Walking the nanobody interface on a DUF3572 domain protein

The surface this binder covers is a helical patch, with oily side chains in the middle and lysine, arginine and a few acidic and polar residues around them. It belongs to a DUF3572 domain-containing protein from unclassified Rhodospirillaceae, and the binder is a nanobody, a single antibody domain with three binding loops, CDR1 to CDR3. Every structure and outcome described here was computed; nothing was measured in the laboratory. Residues are numbered sequentially along each chain, not by an antibody scheme.

Target sequence: MPFLHLPTKTQRDEAETLALNIASFLFSEDERLATFLGTTGIDGSDLKRTLATTDVQIGILEYLLSREDFLLEFCELNNIDPEYPKTAATILSGERPNW

Starting nanobody: QVQLQESGGGLVQAGGSLRLSCAASGSDISDDIAGWYRQAPGKQREFVAISNSEIGNEAGSVKGRFTISRDNAKNTVYLQMNSLEPEDTAVYYCNVIEDSTIYWGQGTQVTVSA

Modelled complex:
Amino acid sequence: MPFLHLPTKTQRDEAETLALNIASFLFSEDERLATFLGTTGIDGSDLKRTLATTDVQIGILEYLLSREDFLLEFCELNNIDPEYPKTAATILSGERPNW
Amino acid sequence: QVQLQESGGGLVQAGGSLRLSCAASGSDISDDIAGWYRQAPGKQREFVAISNSEIGNEAGSVKGRFTISRDNAKNTVYLQMNSLEPEDTAVYYCNVIEDSTIYWGQGTQVTVSA
């Protein structure tokens, strides 16, 4: 389907990096990890294989977006625009950013 | 179950390099998610690097200077730290995730002098 703006490789790489940074934030504390797994339904025993997959990375981003407390904490600690995680989720799902 | 032991910390001059090791015993960590974290006095623990068997990722503040890697034959995860700065001074911890449980090492001190 030619016609539309697709994410660039750089945009996809940056979105993946953000998802992995969020994962690192979630995986640094037992309660964050447990709540993440319980809320998303991701099987903890599969996570080691699936972390690199786009589906899990989208799930990480969407989970953070559903937790405003974690979203604001993560974005403040990392000097990230609080609007960027939503854009990153859109990039990984292959949709154009909505501007 | 999993025991982790960090080593390789110490005192180094700014601009120098260190390689940290995280040796695991009690379980094979070859396929586990592993990470490096650091904590300076009075600050929250912060993410440094994460990997699994396919990918590695480093925090933006250390990207290009630090690299996570593994030697599965030695059941060990590494953090190569180049171009060290005084702001990198911290206790460095490794962790692994097995199933839903996070296992931590005891930490190794890194001190970077001007």
């Amino acid at each position: 389907m030619p016609f539309l703006h697709l994410p660039t490789k750089t945009q996809r790489d940056e979105a993946e990096t953000l998802a992995l940074n969020i994962a690192s934030f979630l995986f640094s504390e037992d309660e964050r990890l447990a709540t993440f797994l319980g809320t998303t339904g991701i099987d903890g025993s599969d996570l080691k294989r699936t972390l690199a997959t786009t589906d899990v990375q989208i799930g990480i981003l969407e989970y953070l977006l559903s937790r405003e407390d974690f979203l604001l904490e993560f974005c403040e600690l990392n000097n990230i625009d609080p609007e960027y995680p939503k854009t990153a989720a859109t990039i990984l799902s292959g949709e154009r950013p909505n501007w | 179950q999993v025991q982790l032991q960090e080593s390789g910390g110490g005192l180094v001059q700014a601009g120098g390099s260190l390689r940290l090791s995280c040796a695991a015993s009690g379980s094979d960590i070859s396929d586990d998610i592993a990470g490096w974290y650091r904590q300076a006095p009075g600050k929250q623990r912060e993410f440094v690097a994460i990997s699994n068997s396919e990918i590695g990722n480093e925090a933006g503040s250390v990207k290009g200077r630090f690299t996570i890697s593994r030697d599965n034959a030695k059941n060990t995860v590494y953090l190569q730290m180049n171009s060290l700065e005084p702001e990198d001074t911290a206790v460095y911890y490794c962790n692994v995730i097995e199933d839903s449980t996070i296992y931590w090492g005891q930490g190794t001190q890194v001190t970077v002098s001007a």

In the starting model, the nanobody's Ile33, Ile50, Ile55, Ile97 and Ile102 lay against the target's oily patch, centered on Phe27, Leu33, Leu47 and Leu51, with Leu20 to one side. At the edge, the binder's Asp32 paired with the target's Lys48. The starting nanobody was the first working design, and each change below was made on the working design of the moment.

1. The first change was I102V, in CDR3. The binder's Ile102 sat against the target's Phe27, Glu29 and Leu33. Predicted affinity was far lower, so the working design stayed as it was. The model could no longer place the binder with confidence, leaving no new contacts to read. Valine is one carbon smaller than isoleucine, and perhaps it filled this spot less well.

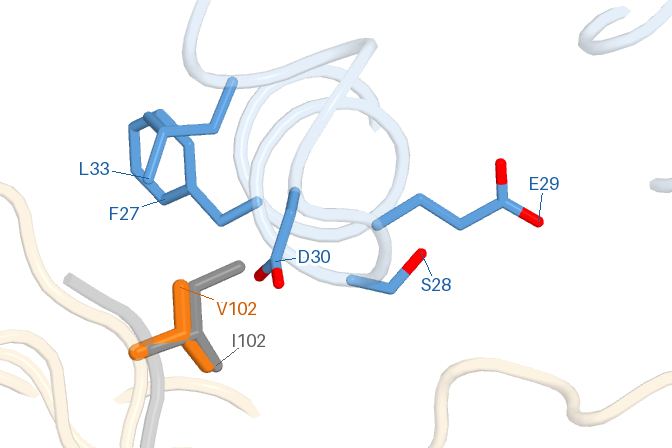
Close-up of I102V, with the old side chain gray, the new one orange and the target's Phe27, Ser28, Glu29, Asp30 and Leu33 blue. Dashes in these pictures mark polar contacts in a single prediction; the text counts only contacts that most of the models share.

2. Next came I33L, in CDR1. Ile33 of the binder touched four target residues: Phe27, Leu47, Lys48 and Leu51. This design was a far poorer predicted binder and was not carried forward. Again no trustworthy placement came back. Leucine is as oily as isoleucine and the same size, so the likely issue was its different branching, though the contacts cannot confirm that.

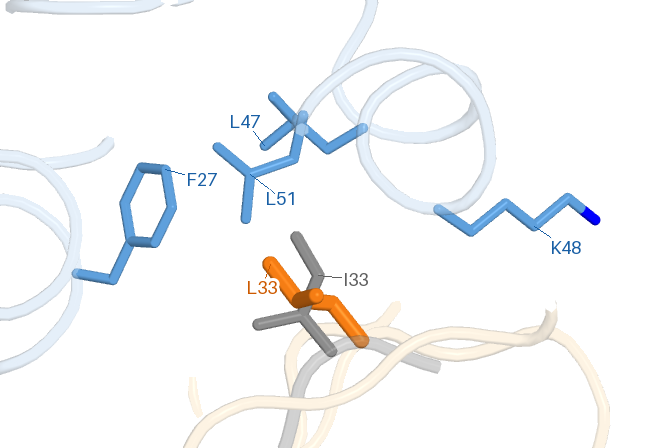
Close-up of I33L beside the target's Phe27, Leu47, Lys48 and Leu51.

3. The third change, N57L, fell in CDR2. The binder's Asn57 rested on the target's Leu20 and hydrogen-bonded to its Asn21. The change was computed to be strongly unfavorable, and the working design was kept. With no reliable placement, the new contacts are unknown. Leucine cannot make a side-chain hydrogen bond, so losing the one to Asn21 may have contributed.

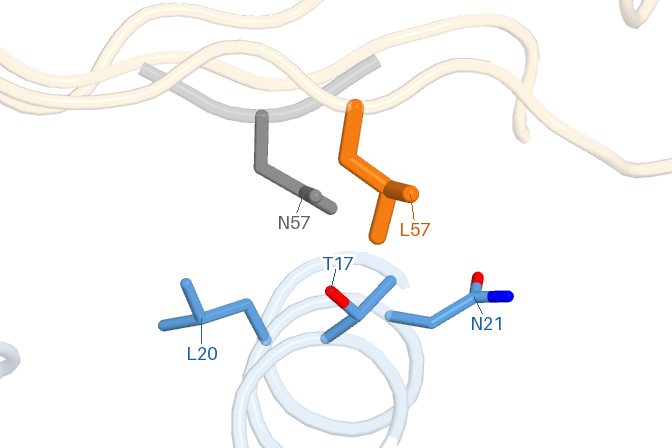
Close-up of N57L beside the target's Thr17, Leu20 and Asn21.

4. Position 102 in CDR3 came up again, this time as I102F. The old isoleucine made the same contacts as before, with the target's Phe27, Glu29 and Leu33. Predicted affinity was far lower, and the change was dropped. The binder could not be placed with confidence. Phenylalanine is bulkier than isoleucine, and the space here may not have suited it.

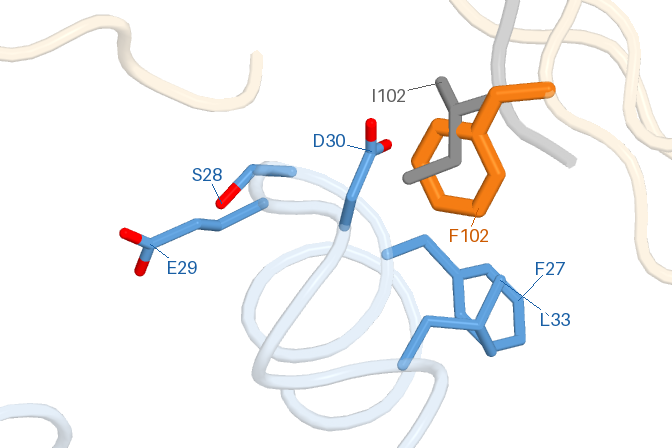
Close-up of I102F beside the target's Phe27, Ser28, Glu29, Asp30 and Leu33.

5. Then I50Y, in CDR2. The binder's Ile50 lay against the target's Ala23 and Phe27, close to the middle of the patch. The result was a far poorer predicted binder, and the working design did not move. No dependable placement was found. Tyrosine brings both a large ring and a polar hydroxyl, and either could have been awkward in an oily spot.

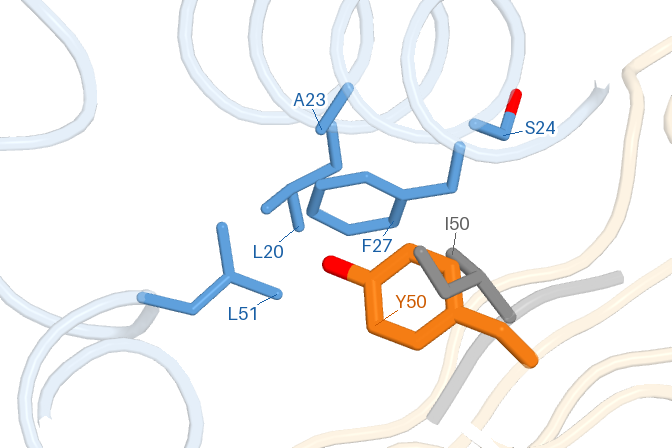
Close-up of I50Y beside the target's Leu20, Ala23, Ser24, Phe27 and Leu51.

6. Still in CDR2, the change was I55Q. Ile55 of the binder covered the target's Leu20 and Ala52. This too was computed to be strongly unfavorable, and it was set aside. The model gave no placement worth reading. Glutamine is polar, so it was probably a weak partner for the oily side chains of leucine and alanine.

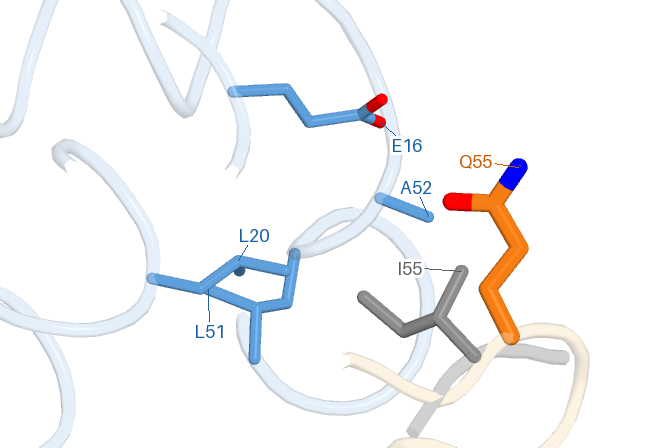
Close-up of I55Q beside the target's Glu16, Leu20, Leu51 and Ala52.

7. Three changes arrived together: D32E in CDR1, with S53I and G56T in CDR2. The binder's Asp32 formed a salt bridge with the target's Lys48, while Ser53 and Gly56 had no lasting contact. The triple change was a better predicted binder and became the working design. Glu32 kept the salt bridge, and the neighboring Asp31 now formed one with Lys48 as well. Ile53 and Thr56 still had no steady partner. Extra negative charge near a lysine is a plausible help, but the three changes were never separated, so none can claim the credit.

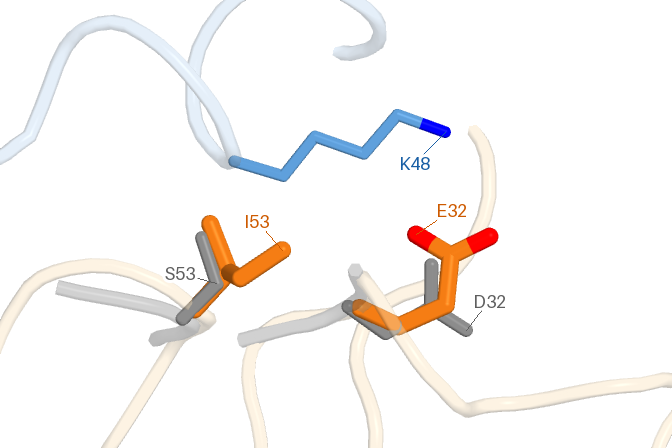
Close-up of D32E and S53I beside the target's Lys48.

8. On that new working design, E58Y was made at the end of CDR2. Glu58 of the binder had no steady contact with the target. Predicted affinity was higher, and the tyrosine was carried forward. Tyr58 only grazed the target's Asn21, a contact too light to explain the gain by itself.

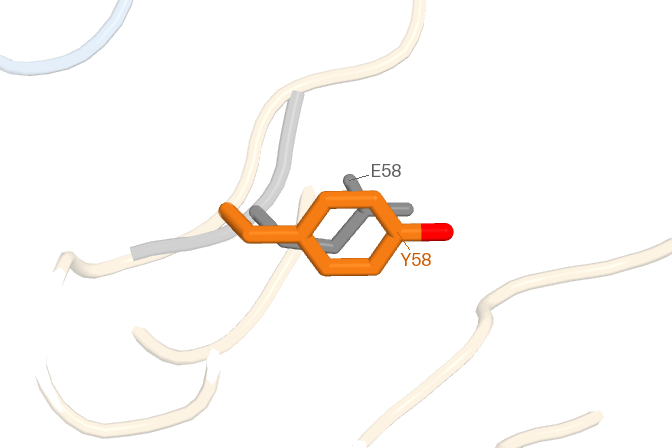
Close-up of E58Y, where no target residue is close enough to be drawn.

9. The next change was T101S, in CDR3, next door to Ile102. Thr101 of the binder had no lasting contact. Predicted affinity was essentially unchanged, so the working design stayed put. Ser101 made a faint contact with the target's Leu33. Serine and threonine are both small and carry a hydroxyl, which fits so small an effect.

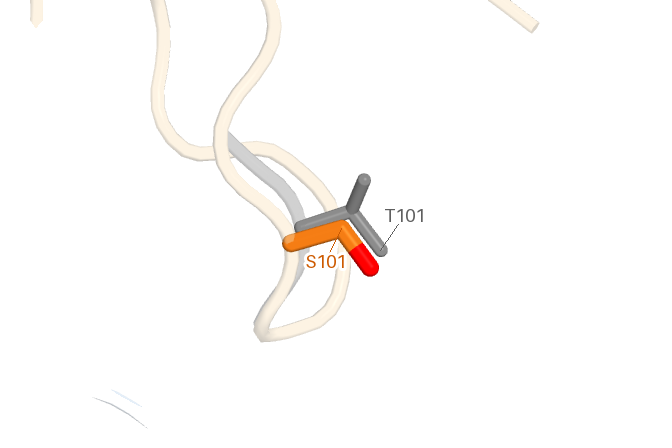
Close-up of T101S, where no target residue is close enough to be drawn.

10. Position 50 in CDR2 returned with I50L. In the working design, the binder's Ile50 leaned on the target's Phe27. The design came out level with its parent and was not adopted. Leu50 spread light contacts over Leu20, Ser24, Phe27 and Leu51. Leucine matches isoleucine in size and oiliness, which probably explains why little was gained or lost.

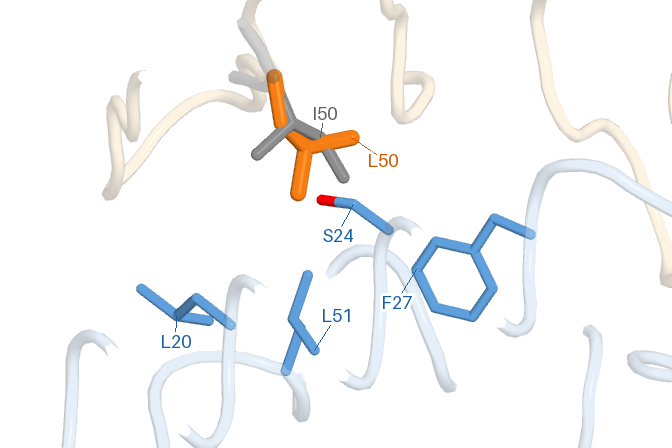
Close-up of I50L beside the target's Leu20, Ser24, Phe27 and Leu51.

11. Now N52A, also in CDR2. The side chain of the binder's Asn52 hydrogen-bonded to the backbone of the target's Lys48. The change was computed to be favorable, and it joined the working design. That hydrogen bond was gone, and Ala52 of the binder made only slight contact with the target's Leu51. Asp31 lost its contacts with Lys48, and the binder's Glu54 came away from the target's Ala52, while Ile53 settled against Arg49. On paper more was lost than gained, so the contacts do not account for the improvement.

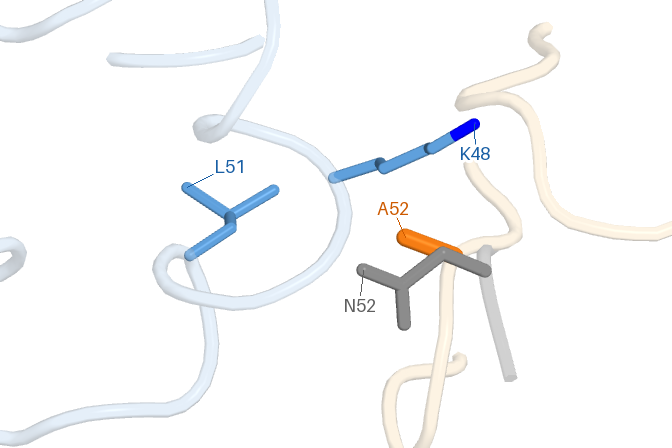
Close-up of N52A beside the target's Lys48 and Leu51.

12. N57L was then made again, on the changed background. Asn57 of the binder still touched the target's Leu20 and hydrogen-bonded to Asn21. This time predicted affinity was about the same, and asparagine was retained. Leu57 lay against both Leu20 and Asn21. Elsewhere Glu32 touched Lys48 and Trp104 hydrogen-bonded to Asp30, while Ile53 left Arg49 and Ile102 left Glu29. Oily contact may have made up for the lost hydrogen bond. The same change had failed badly on the starting design, so its effect depended on its surroundings.

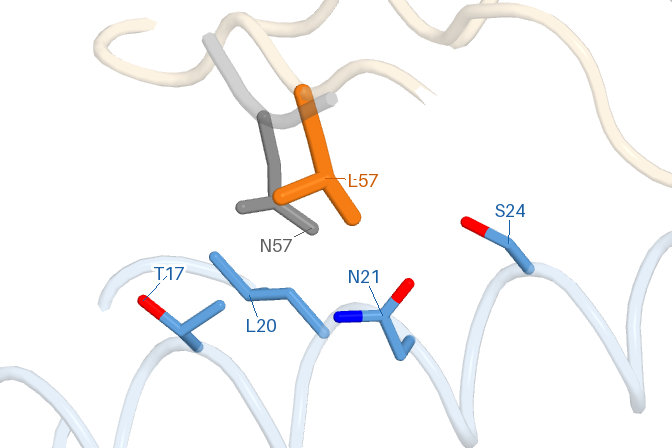
Close-up of N57L in the later working design, beside the target's Thr17, Leu20, Asn21 and Ser24.

13. Y58R tested the new tyrosine in CDR2. Tyr58 of the binder just brushed the target's Asn21. The arginine version was a poorer predicted binder, and the tyrosine stayed. Arg58 brushed the same asparagine equally lightly, so the listed contacts do not explain the drop.

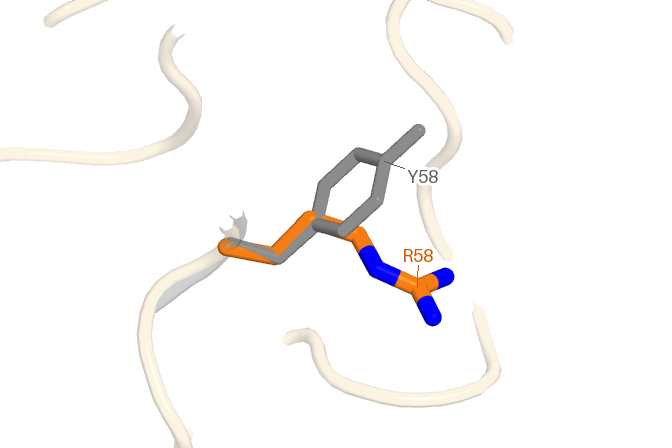
Close-up of Y58R, where no target residue is close enough to be drawn.

14. Another change at position 57 followed, N57F. As before, the binder's Asn57 held the target's Leu20 and Asn21, the latter by a hydrogen bond. Predicted affinity was lower, and the change was not kept. Phe57 reached Thr17, Leu20 and Asn21, and the backbone of Ile53 bonded to that of Lys48. But Ile50 moved from Phe27 to Ser24. The large ring may have disturbed the neighboring oily contact.

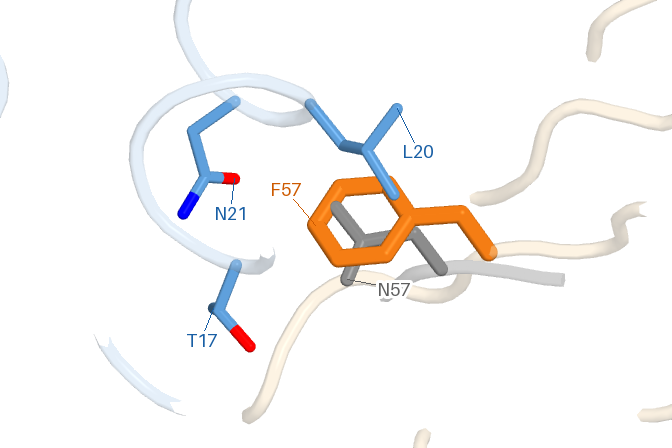
Close-up of N57F beside the target's Thr17, Leu20 and Asn21.

15. I102Y brought position 102 of CDR3 back once more. The binder's Ile102 touched the target's Phe27, Glu29 and Leu33. This was a far poorer predicted binder, and isoleucine remained. Here the model did show contacts, and plenty of them: Tyr102 lay against Phe27, Glu29, Asp30 and Leu33, and its side chain hydrogen-bonded to the backbone of Leu26 and Phe27. The binder's Asn95, however, lost its own hydrogen bond to the backbone of Phe27. Tyrosine's bulk may have cost more than its new contacts returned.

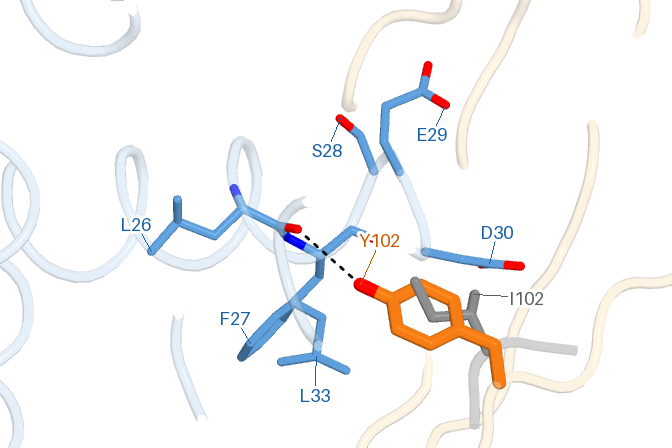
Close-up of I102Y beside the target's Leu26, Phe27, Ser28, Glu29, Asp30 and Leu33.

16. D31E was made in CDR1. Asp31 of the binder only skimmed the target's Lys48. Predicted affinity hardly moved, and the working design was left alone. Glu31 skimmed Lys48 in the same way, and Glu32 now lay against that lysine too. Both residues are acidic, so a near-neutral result is unsurprising.

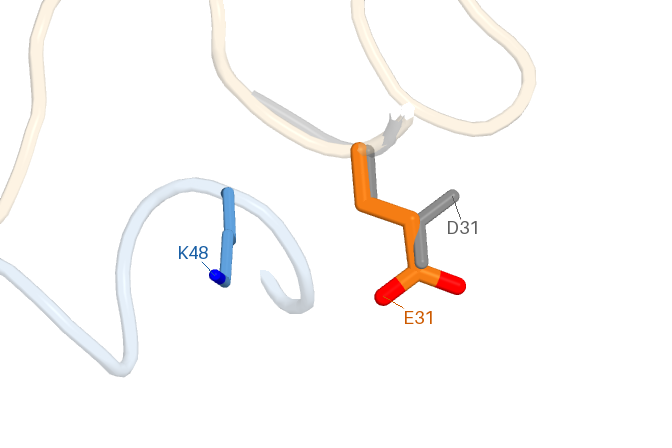
Close-up of D31E beside the target's Lys48.

The best design overall was therefore the one that N52A produced. It carried D32E, N52A, S53I, G56T and E58Y, and its predicted affinity was far higher than that of the starting nanobody.

Final nanobody: QVQLQESGGGLVQAGGSLRLSCAASGSDISDEIAGWYRQAPGKQREFVAISAIEITNYAGSVKGRFTISRDNAKNTVYLQMNSLEPEDTAVYYCNVIEDSTIYWGQGTQVTVSA

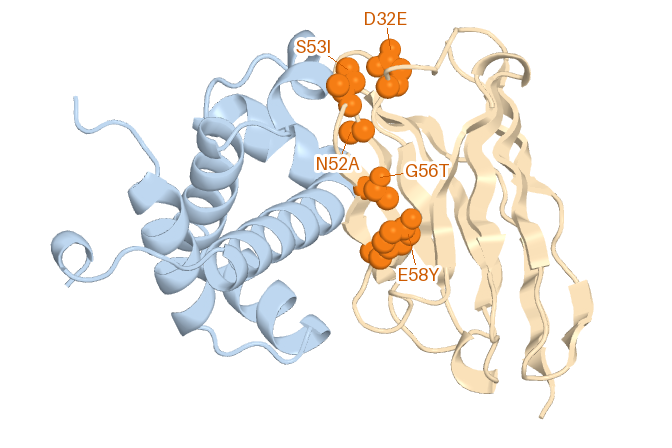
The whole final complex, with the target pale blue, the binder pale orange and the side chains that differ from the start shown as orange spheres.

So what does this target want from a binder? The predictions favor an oily core. Isoleucine at 102, against Phe27, Glu29 and Leu33, was the clearest case: valine, phenylalanine and tyrosine were all far worse. Isoleucine at 33 also looks worth keeping, though leucine was tried there only on the starting design. Position 50 seems to need an aliphatic side chain; leucine held level in a later design, while tyrosine failed on the starting one. Position 55, over Leu20 and Ala52, favors an oily residue over glutamine.

Around that core, the needs differ. Near Lys48, acidic side chains at 31 and 32 suit the charge, and aspartate and glutamate were interchangeable at 31. Whether glutamate at 32 helped remains open, because it came with S53I and G56T. At 57, asparagine is the safe choice: leucine ranged from far worse to neutral with the background, and phenylalanine was worse. At 58, tyrosine was favored over both glutamate and arginine, and at 52 alanine over asparagine, though the contacts explain neither preference.

What the predictions advise against is altering the size or shape of the side chain at 102, putting a bulky ring at 50 or 57, or placing a polar group at 55. They also suggest that a count of contacts is a poor guide on its own: I102Y added several and fared far worse, while N52A gave up a hydrogen bond and did better.